Side-chain substitutions in a minibinder designed against a CarD family regulator

The target, a CarD family transcriptional regulator from Coriobacteriia or possibly one domain of it, has the sequence: MYACGDTVVYRHHVCEVAALRENYFEGKDYLELRALFENSLKLFVAVDEATPDNLRPIMSKRAALALIDSIVDADTIDENALKPDAPTPTLLERRMKEEYDKRLRTFAPEDLVPIMKSVHERTVRRVDSGRRITATDKKYFDLAEGLLCDELAVSLAVPRENVKDVLVERVKRAEALRR

The starting design, a minibinder of 67 residues, has the sequence: MTKKEIKKLAKKKVKELKKEGKLSLIDIFFLYSVALPAAAKETDDEDDLVALLKAMRKEYKKIKKDE

Predicted structure:
Amino acid sequence: MYACGDTVVYRHHVCEVAALRENYFEGKDYLELRALFENSLKLFVAVDEATPDNLRPIMSKRAALALIDSIVDADTIDENALKPDAPTPTLLERRMKEEYDKRLRTFAPEDLVPIMKSVHERTVRRVDSGRRITATDKKYFDLAEGLLCDELAVSLAVPRENVKDVLVERVKRAEALRR
Amino acid sequence: MTKKEIKKLAKKKVKELKKEGKLSLIDIFFLYSVALPAAAKETDDEDDLVALLKAMRKEYKKIKKDE
């Protein structure tokens, strides 16, 4: 149950509930949502089609901090496990893209981290071997980072421009505690 | 660009980023959030860009090892 002024996340969009629109379309009630980080974007969600996966409250501060602390140990996409079924570079790139999209479609903030880590590790290997970075990998890293930081800004109650510094400092602390 | 020019530029850019406090980023953010934008300002050539990024990573790792 959501009321006007509530902060919610709809399919990765951090939003404020602007209104309940009764009998808005085809006799169904809709929530009108205003995106906080995407100027002028309004979203209309049928109330009876909302699920906990596609529409949820913003993470609590405690949950957000726990997610940040988990980054050090987060799983990555195993590119080597994909190679037997993707024998060409083109097929492997397609399979990696499919794995990124699969995680995006869960709409869970914790699934953004494997994308970021996997893209980073893959790109480090390419750069260290003198190969070019891929536009696809950069696009998915930027998307996952942006979505994660948008929600963290609200959950941690910090200005959006400060989120990356907070995240970095906390992950650096978590890495130091491991070794 | 020559290998020597790339190495010199990488040291310069990493030193500048250190002065700006941007080397405190963890590895996961250094490449895409810090190094790539800085390197892209110096060259449009994709091969030079990769070489510069590689050299900047080497300099970053030296500084991080000292911590």

The site on the target is mostly helical. One helix presents M116, K117, H120, T123, V124, V127 and D128, and leads into a loop containing G130, R131 and R132. Further helical surface comes from K138, F141 and E145, and from the stretch between K164 and K172. The starting binder meets this site with a loop that includes positions 25 to 29, with its second helix, and with one face of its third helix.

All structures and outcomes described here are predictions from a model, and none has been checked by experiment. Each design is made from, and compared with, the template, meaning the highest-ranked sequence up to that point. Substituted positions always belong to the binder.

The first design changes L to E at position 31, in the second helix, and is computed to be strongly unfavorable. In the template, L31 rests against target T123, whereas the variant has no reliable bound arrangement. A likely reason is that a carboxylate is costly to shield from water and cannot replace the nonpolar surface of leucine. The starting sequence remains the template.

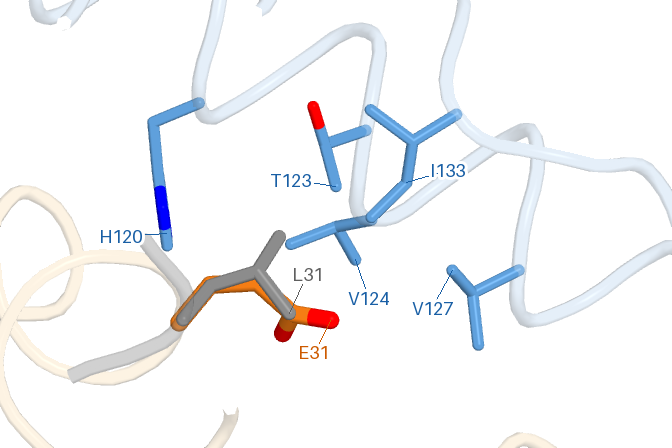
L to E at position 31 near target H120, T123 and V124, with the old side chain in gray, the new one in orange and target residues in blue. Here and below, any dashes link polar atoms that lie close in one sampled model; the discussion ignores those that don't recur across predictions.

Changing F to L at position 29, together with E to Y at position 67, gives a large predicted loss. F29 reaches from the binder loop to target M116, F141, E145, L167 and V168, while the C-terminal E67 has no consistent partner on the target. The model cannot place the variant with confidence. Replacing a broad ring with a smaller side chain is the more plausible cause, although the two substitutions are not separated here.

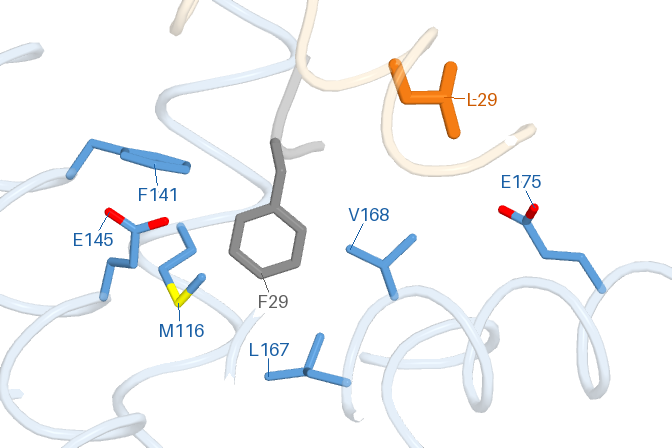
F to L at position 29, overlaid on the template's pose, with target M116, F141, L167 and V168.

A design with I to T at position 26 and D to R at position 27 ranks far lower. In this template's loop, I26 lies against target V171 and K172, and D27 makes a backbone hydrogen bond to target H120. No dependable complex emerges for the variant. The pair reduces nonpolar surface and reverses a charge near a lysine-bearing part of the target, but the effect cannot be assigned to either change.

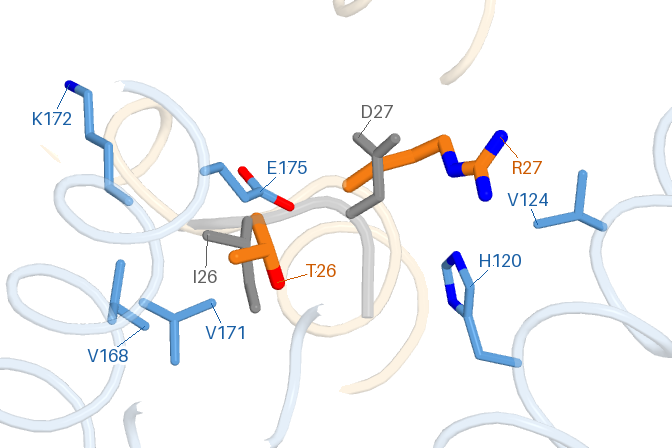
I to T at position 26 and D to R at position 27, overlaid on the template's pose, with target H120, V171 and K172.

Substituting V to E at position 50, in the third helix, is computed to be highly unfavorable. V50 fits against the target loop at G130, R131 and R132, and with glutamate the binder's placement becomes uncertain. Nearby arginines might seem to invite an acid, but the result suggests that the close fit of a compact, nonpolar side chain matters more here than complementary charge.

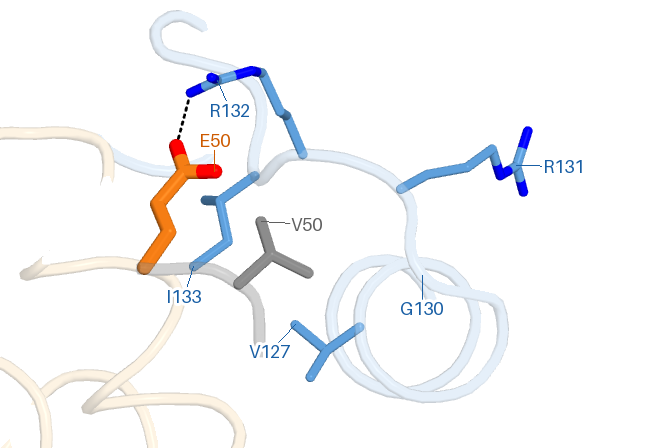
V to E at position 50, beside target G130, R131 and R132.

With K to V at position 54, one turn further along that helix, the design ranks lower. K54 lies against target D128 and forms a hydrogen bond to its backbone, while the variant lacks a well-defined binding mode. Valine is short, has no side-chain donor and is less suited to helices, so it probably cannot reproduce this link to the end of the target helix.

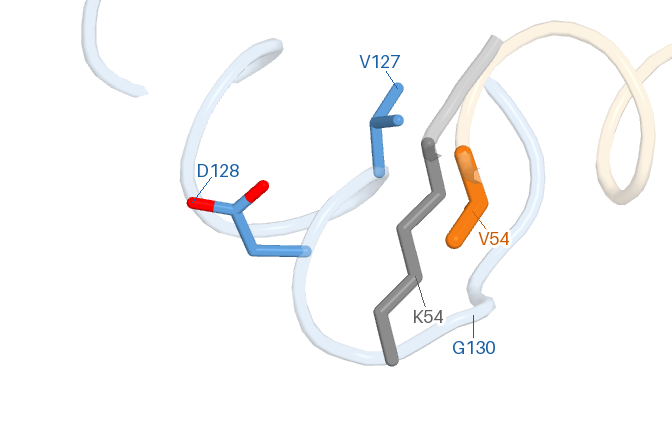
K to V at position 54, with target V127, D128 and G130.

A large predicted loss follows from R to F at position 57, also in the third helix. R57 both covers target V124 and forms a salt bridge with target D128. The model finds no convincing complex with phenylalanine. A ring could in principle cover the valine, but it offers nothing to the aspartate, which suggests that the charged tip of arginine is important.

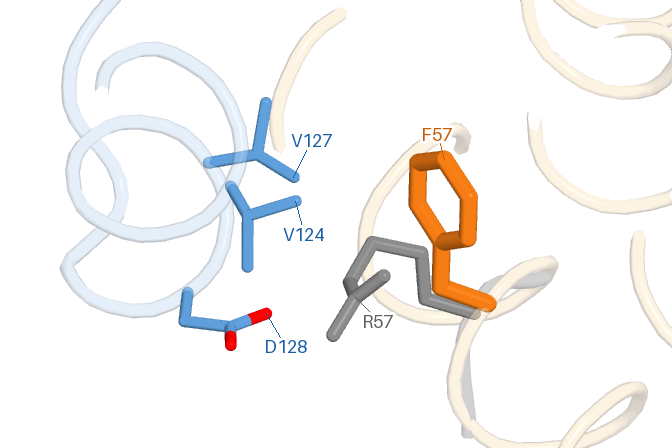
R to F at position 57, overlaid on the template's pose, with target V124, V127 and D128.

The combination of L to I at position 25 and R to I at position 57 ranks much lower. L25, in the loop, contacts target V168 in the template, and the variant again has no settled position on the target. Isoleucine, like phenylalanine, cannot form the salt bridge from position 57 to target D128. That loss could account for the result, though a contribution from position 25 cannot be excluded.

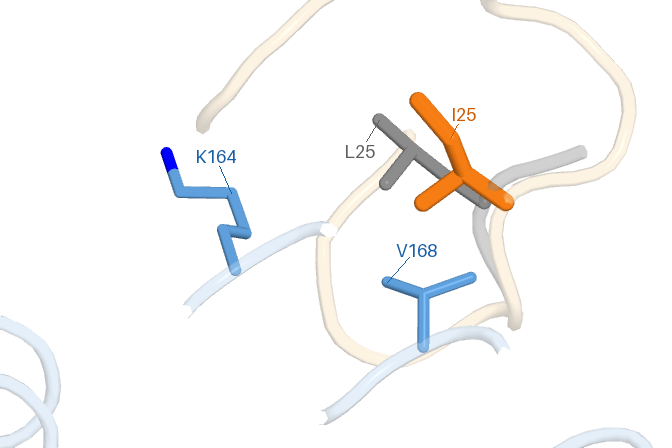
L to I at position 25, overlaid on the template's pose, with target K164 and V168.

Changing L to M at position 36, in the second helix, leaves the ranking essentially unchanged. L36 lies against target K138, whereas methionine only grazes target I133. The position appears to tolerate another flexible, nonpolar side chain of similar size, even without the original contact. The substitution is not carried forward.

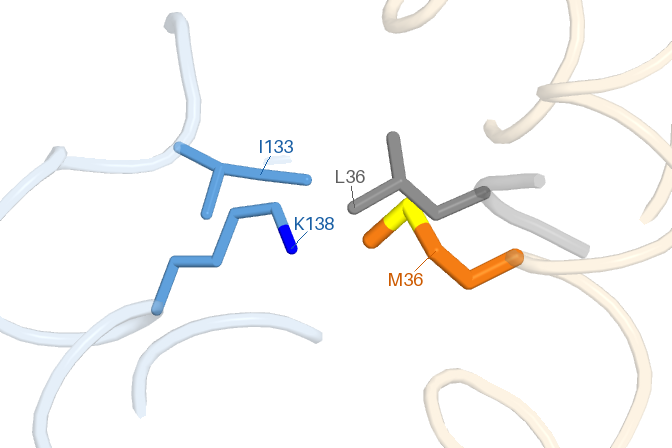
L to M at position 36, with target I133 and K138.

F to H at position 29, paired with E to V at position 46, is computed to be very unfavorable. The template uses F29 against the largely nonpolar patch around target M116 and F141, and E46, in the third helix, against target R132. The variant cannot be reliably positioned. Histidine is a smaller and more polar ring, and valine removes an acid from a basic neighborhood, so either could be responsible.

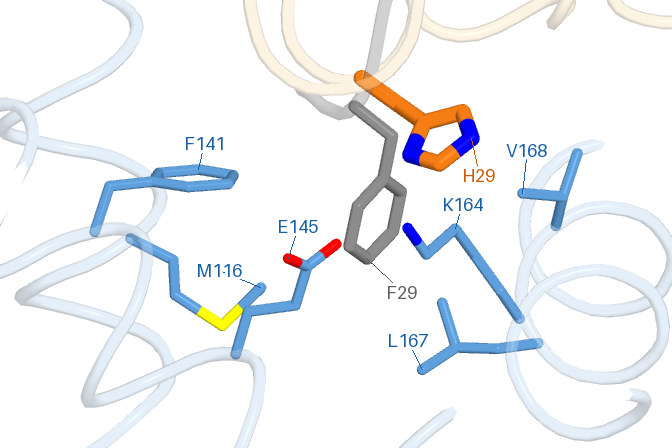
F to H at position 29, overlaid on the template's pose, with target M116, F141, E145 and L167.

The design carrying L to F at position 36 and L to Q at position 53 shows a large predicted loss. These leucines contact target K138 and V127, respectively, and no trustworthy interface is modelled once both are replaced. The rigid ring may crowd the second helix, or the amide in the third helix may be a poor partner for valine. Their separate effects are unknown.

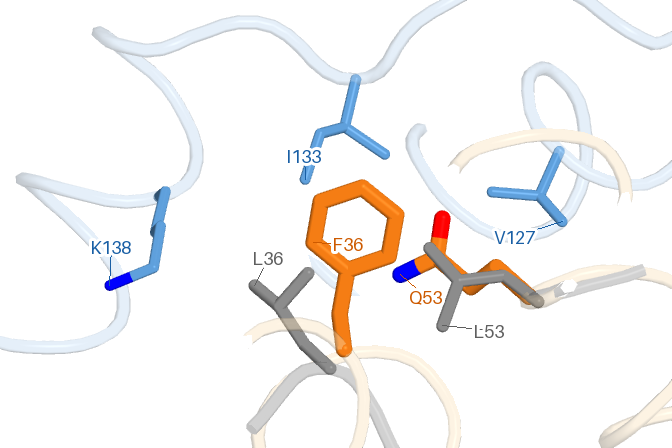
L to F at position 36 and L to Q at position 53, overlaid on the template's pose, with target V127, I133 and K138.

Combining L to N at position 31 with E to T at position 46 lowers the ranking sharply. The original side chains meet target T123 and R132, and the variant's binding geometry is unresolved. A poor fit for polar asparagine would agree with the glutamate result at position 31, but the loss of charge at position 46 may also contribute.

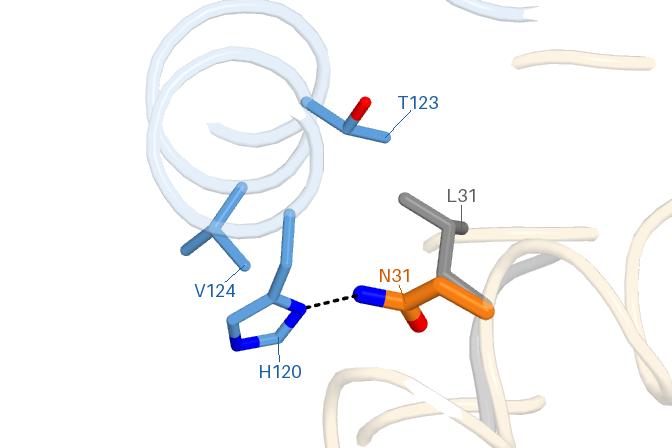
L to N at position 31, with target H120, T123 and V124.

L to V at position 31, together with K to H at position 64, also ranks far lower. Unlike L31, which sits against target T123, K64 in the third helix only brushes the target, at E175. The variant yields no credible complex. If position 31 is the cause, being nonpolar is not enough, and the length and shape of leucine matter as well. The accompanying substitution leaves this uncertain.

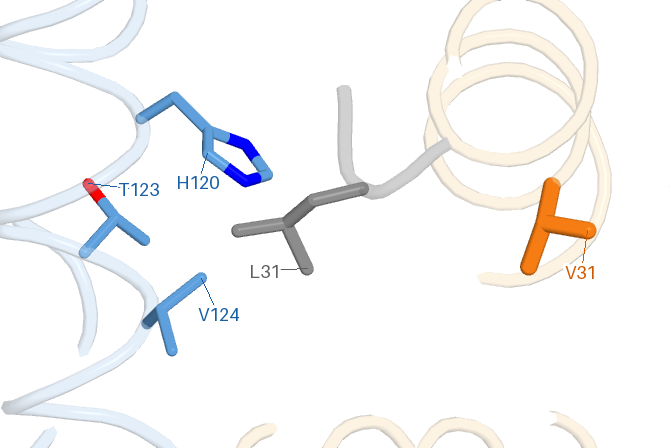
L to V at position 31, overlaid on the template's pose, with target H120, T123 and V124.

Changing Y to N at position 32, in the second helix, is computed to be favorable. Y32 contacts target V119, T123, K138 and F141, and forms a hydrogen bond to T123. Asparagine keeps that hydrogen bond and the contacts with T123 and F141, while giving up the others. Its neighbors adjust: binder L31 now reaches target V124, and binder F29 leaves target L167 and V168 and meets I71. The smaller side chain may let the binder settle more comfortably while preserving the polar link. This design becomes the template.

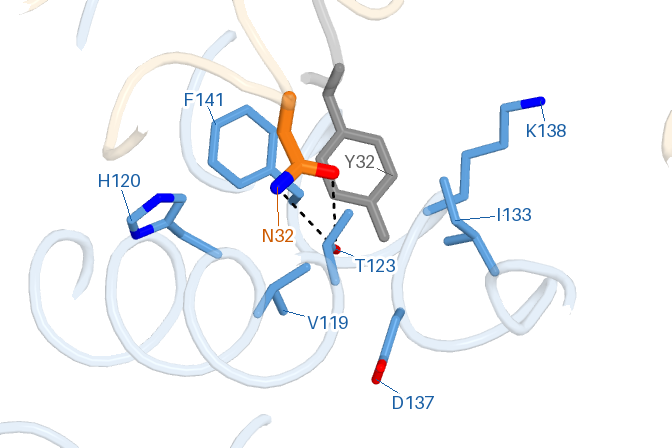
Y to N at position 32, with target V119, T123, K138 and F141.

On this background, I to T at position 26 and I to P at position 28 give a large predicted gain. In the N32 template, I26 makes only glancing contact with target H120, and I28 forms a backbone hydrogen bond to it. After the change, T26 lies against target K172, and P28 keeps the hydrogen bond while adding contact with target V171. Binder S24 and D27 now meet target V168, and the backbone of binder L31 bonds to H120.

Proline restricts the backbone and may hold the loop in a shape that fits both target helices, but neither substitution is tested alone. T26 also appears in the much lower-ranked design with R27, so its effect may depend on its surroundings. Both substitutions join N32 in the new template.

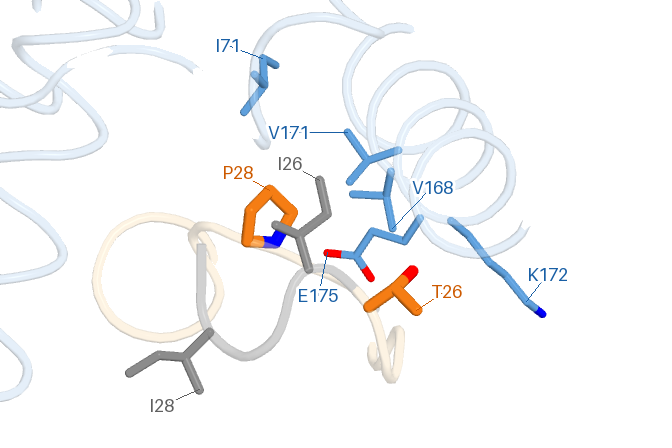
I to P at position 28 and I to T at position 26, with the previous binder overlaid on the new pose, near target V168, V171 and K172.

The design with L to K at position 25 and S to T at position 33 ranks lower. Neither leucine nor lysine at position 25 has a persistent target contact in this arrangement. In the second helix, S33 touches target F141 and forms hydrogen bonds to target E145 and K164. Threonine keeps the F141 contact and the bond to K164 but loses the bond to E145, and the salt bridge between binder E46 and target K138 also disappears. The added methyl group may misalign the hydroxyl, although an indirect effect of K25 is possible. The template is unchanged.

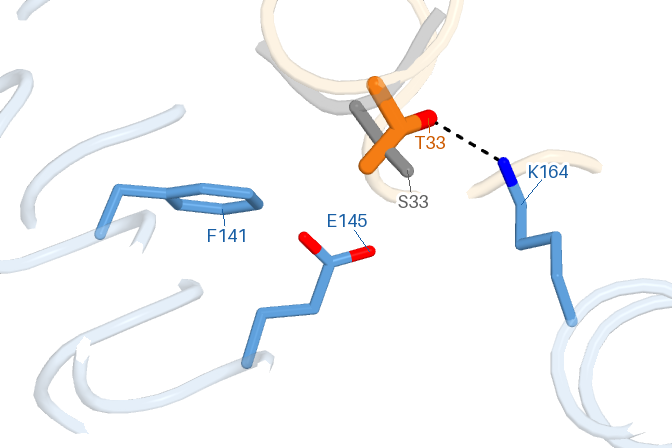
S to T at position 33, with target F141, E145 and K164.

F to I at position 29 results in a predicted loss. F29 now spans target I71, M116, K117, H120 and F141, of which isoleucine retains only M116 and F141. The binder loop loses its contacts from S24 and D27 to target V168, and from T26 to target K172. New salt bridges, from binder K22 to target D165 and from binder E46 to target R132, and a contact from binder V34 to target V168 do not compensate. In line with the leucine and histidine designs, the phenyl ring seems to fill this pocket best and to help position the loop. F29 is retained.

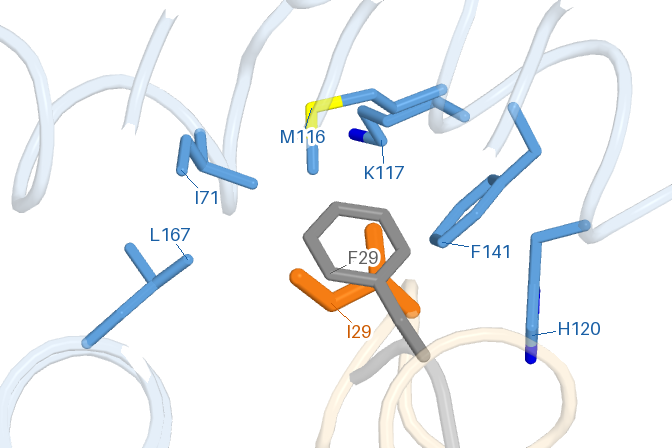
F to I at position 29, with target I71, M116, K117, H120 and F141.

Substituting L to A at position 36 is computed to be strongly unfavorable. Alanine loses the contact with target K138 and finds no other steady partner, and the salt bridge from binder E46 to K138 is lost too. Methionine gives up the K138 contact without penalty in the starting background, so that contact alone may not explain the result. A side chain of about leucine's size may be needed to fill the space and support its neighbors. L36 is retained.

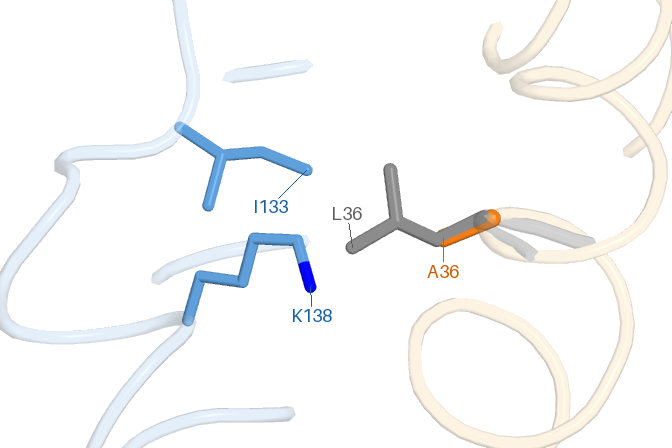
L to A at position 36, with target I133 and K138.

The best design overall carries Y to N at position 32, I to T at position 26 and I to P at position 28. It ranks far higher than the starting design, and its interface is predicted with confidence.

Its sequence is: MTKKEIKKLAKKKVKELKKEGKLSLTDPFFLNSVALPAAAKETDDEDDLVALLKAMRKEYKKIKKDE

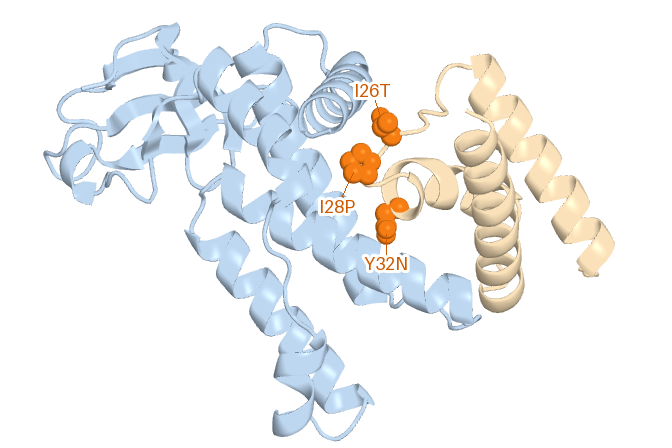
The complete final complex, with the target in pale blue, the binder in pale orange and the side chains that differ from the start as orange spheres.

The predictions favor a binder that places phenylalanine at position 29, in the pocket around target M116, H120 and F141, and leucine at position 31, against target T123, V124 and V127. They favor a small amide over tyrosine at position 32, bonded to target T123, and the pairing of T26 and P28 in the loop facing target V171 and K172. Position 36 appears to need a medium-sized nonpolar side chain. On the third helix, the preferred residues are a compact valine at position 50 against the target loop, and long, basic side chains at positions 54 and 57 engaging target D128. S33, E46 and L53 also contribute contacts, though each is altered only in combination.

The changes to avoid, according to the model, are acids at positions 31 and 50, smaller replacements for F29, alanine at position 36, and nonpolar residues in place of the basic ones that meet target D128.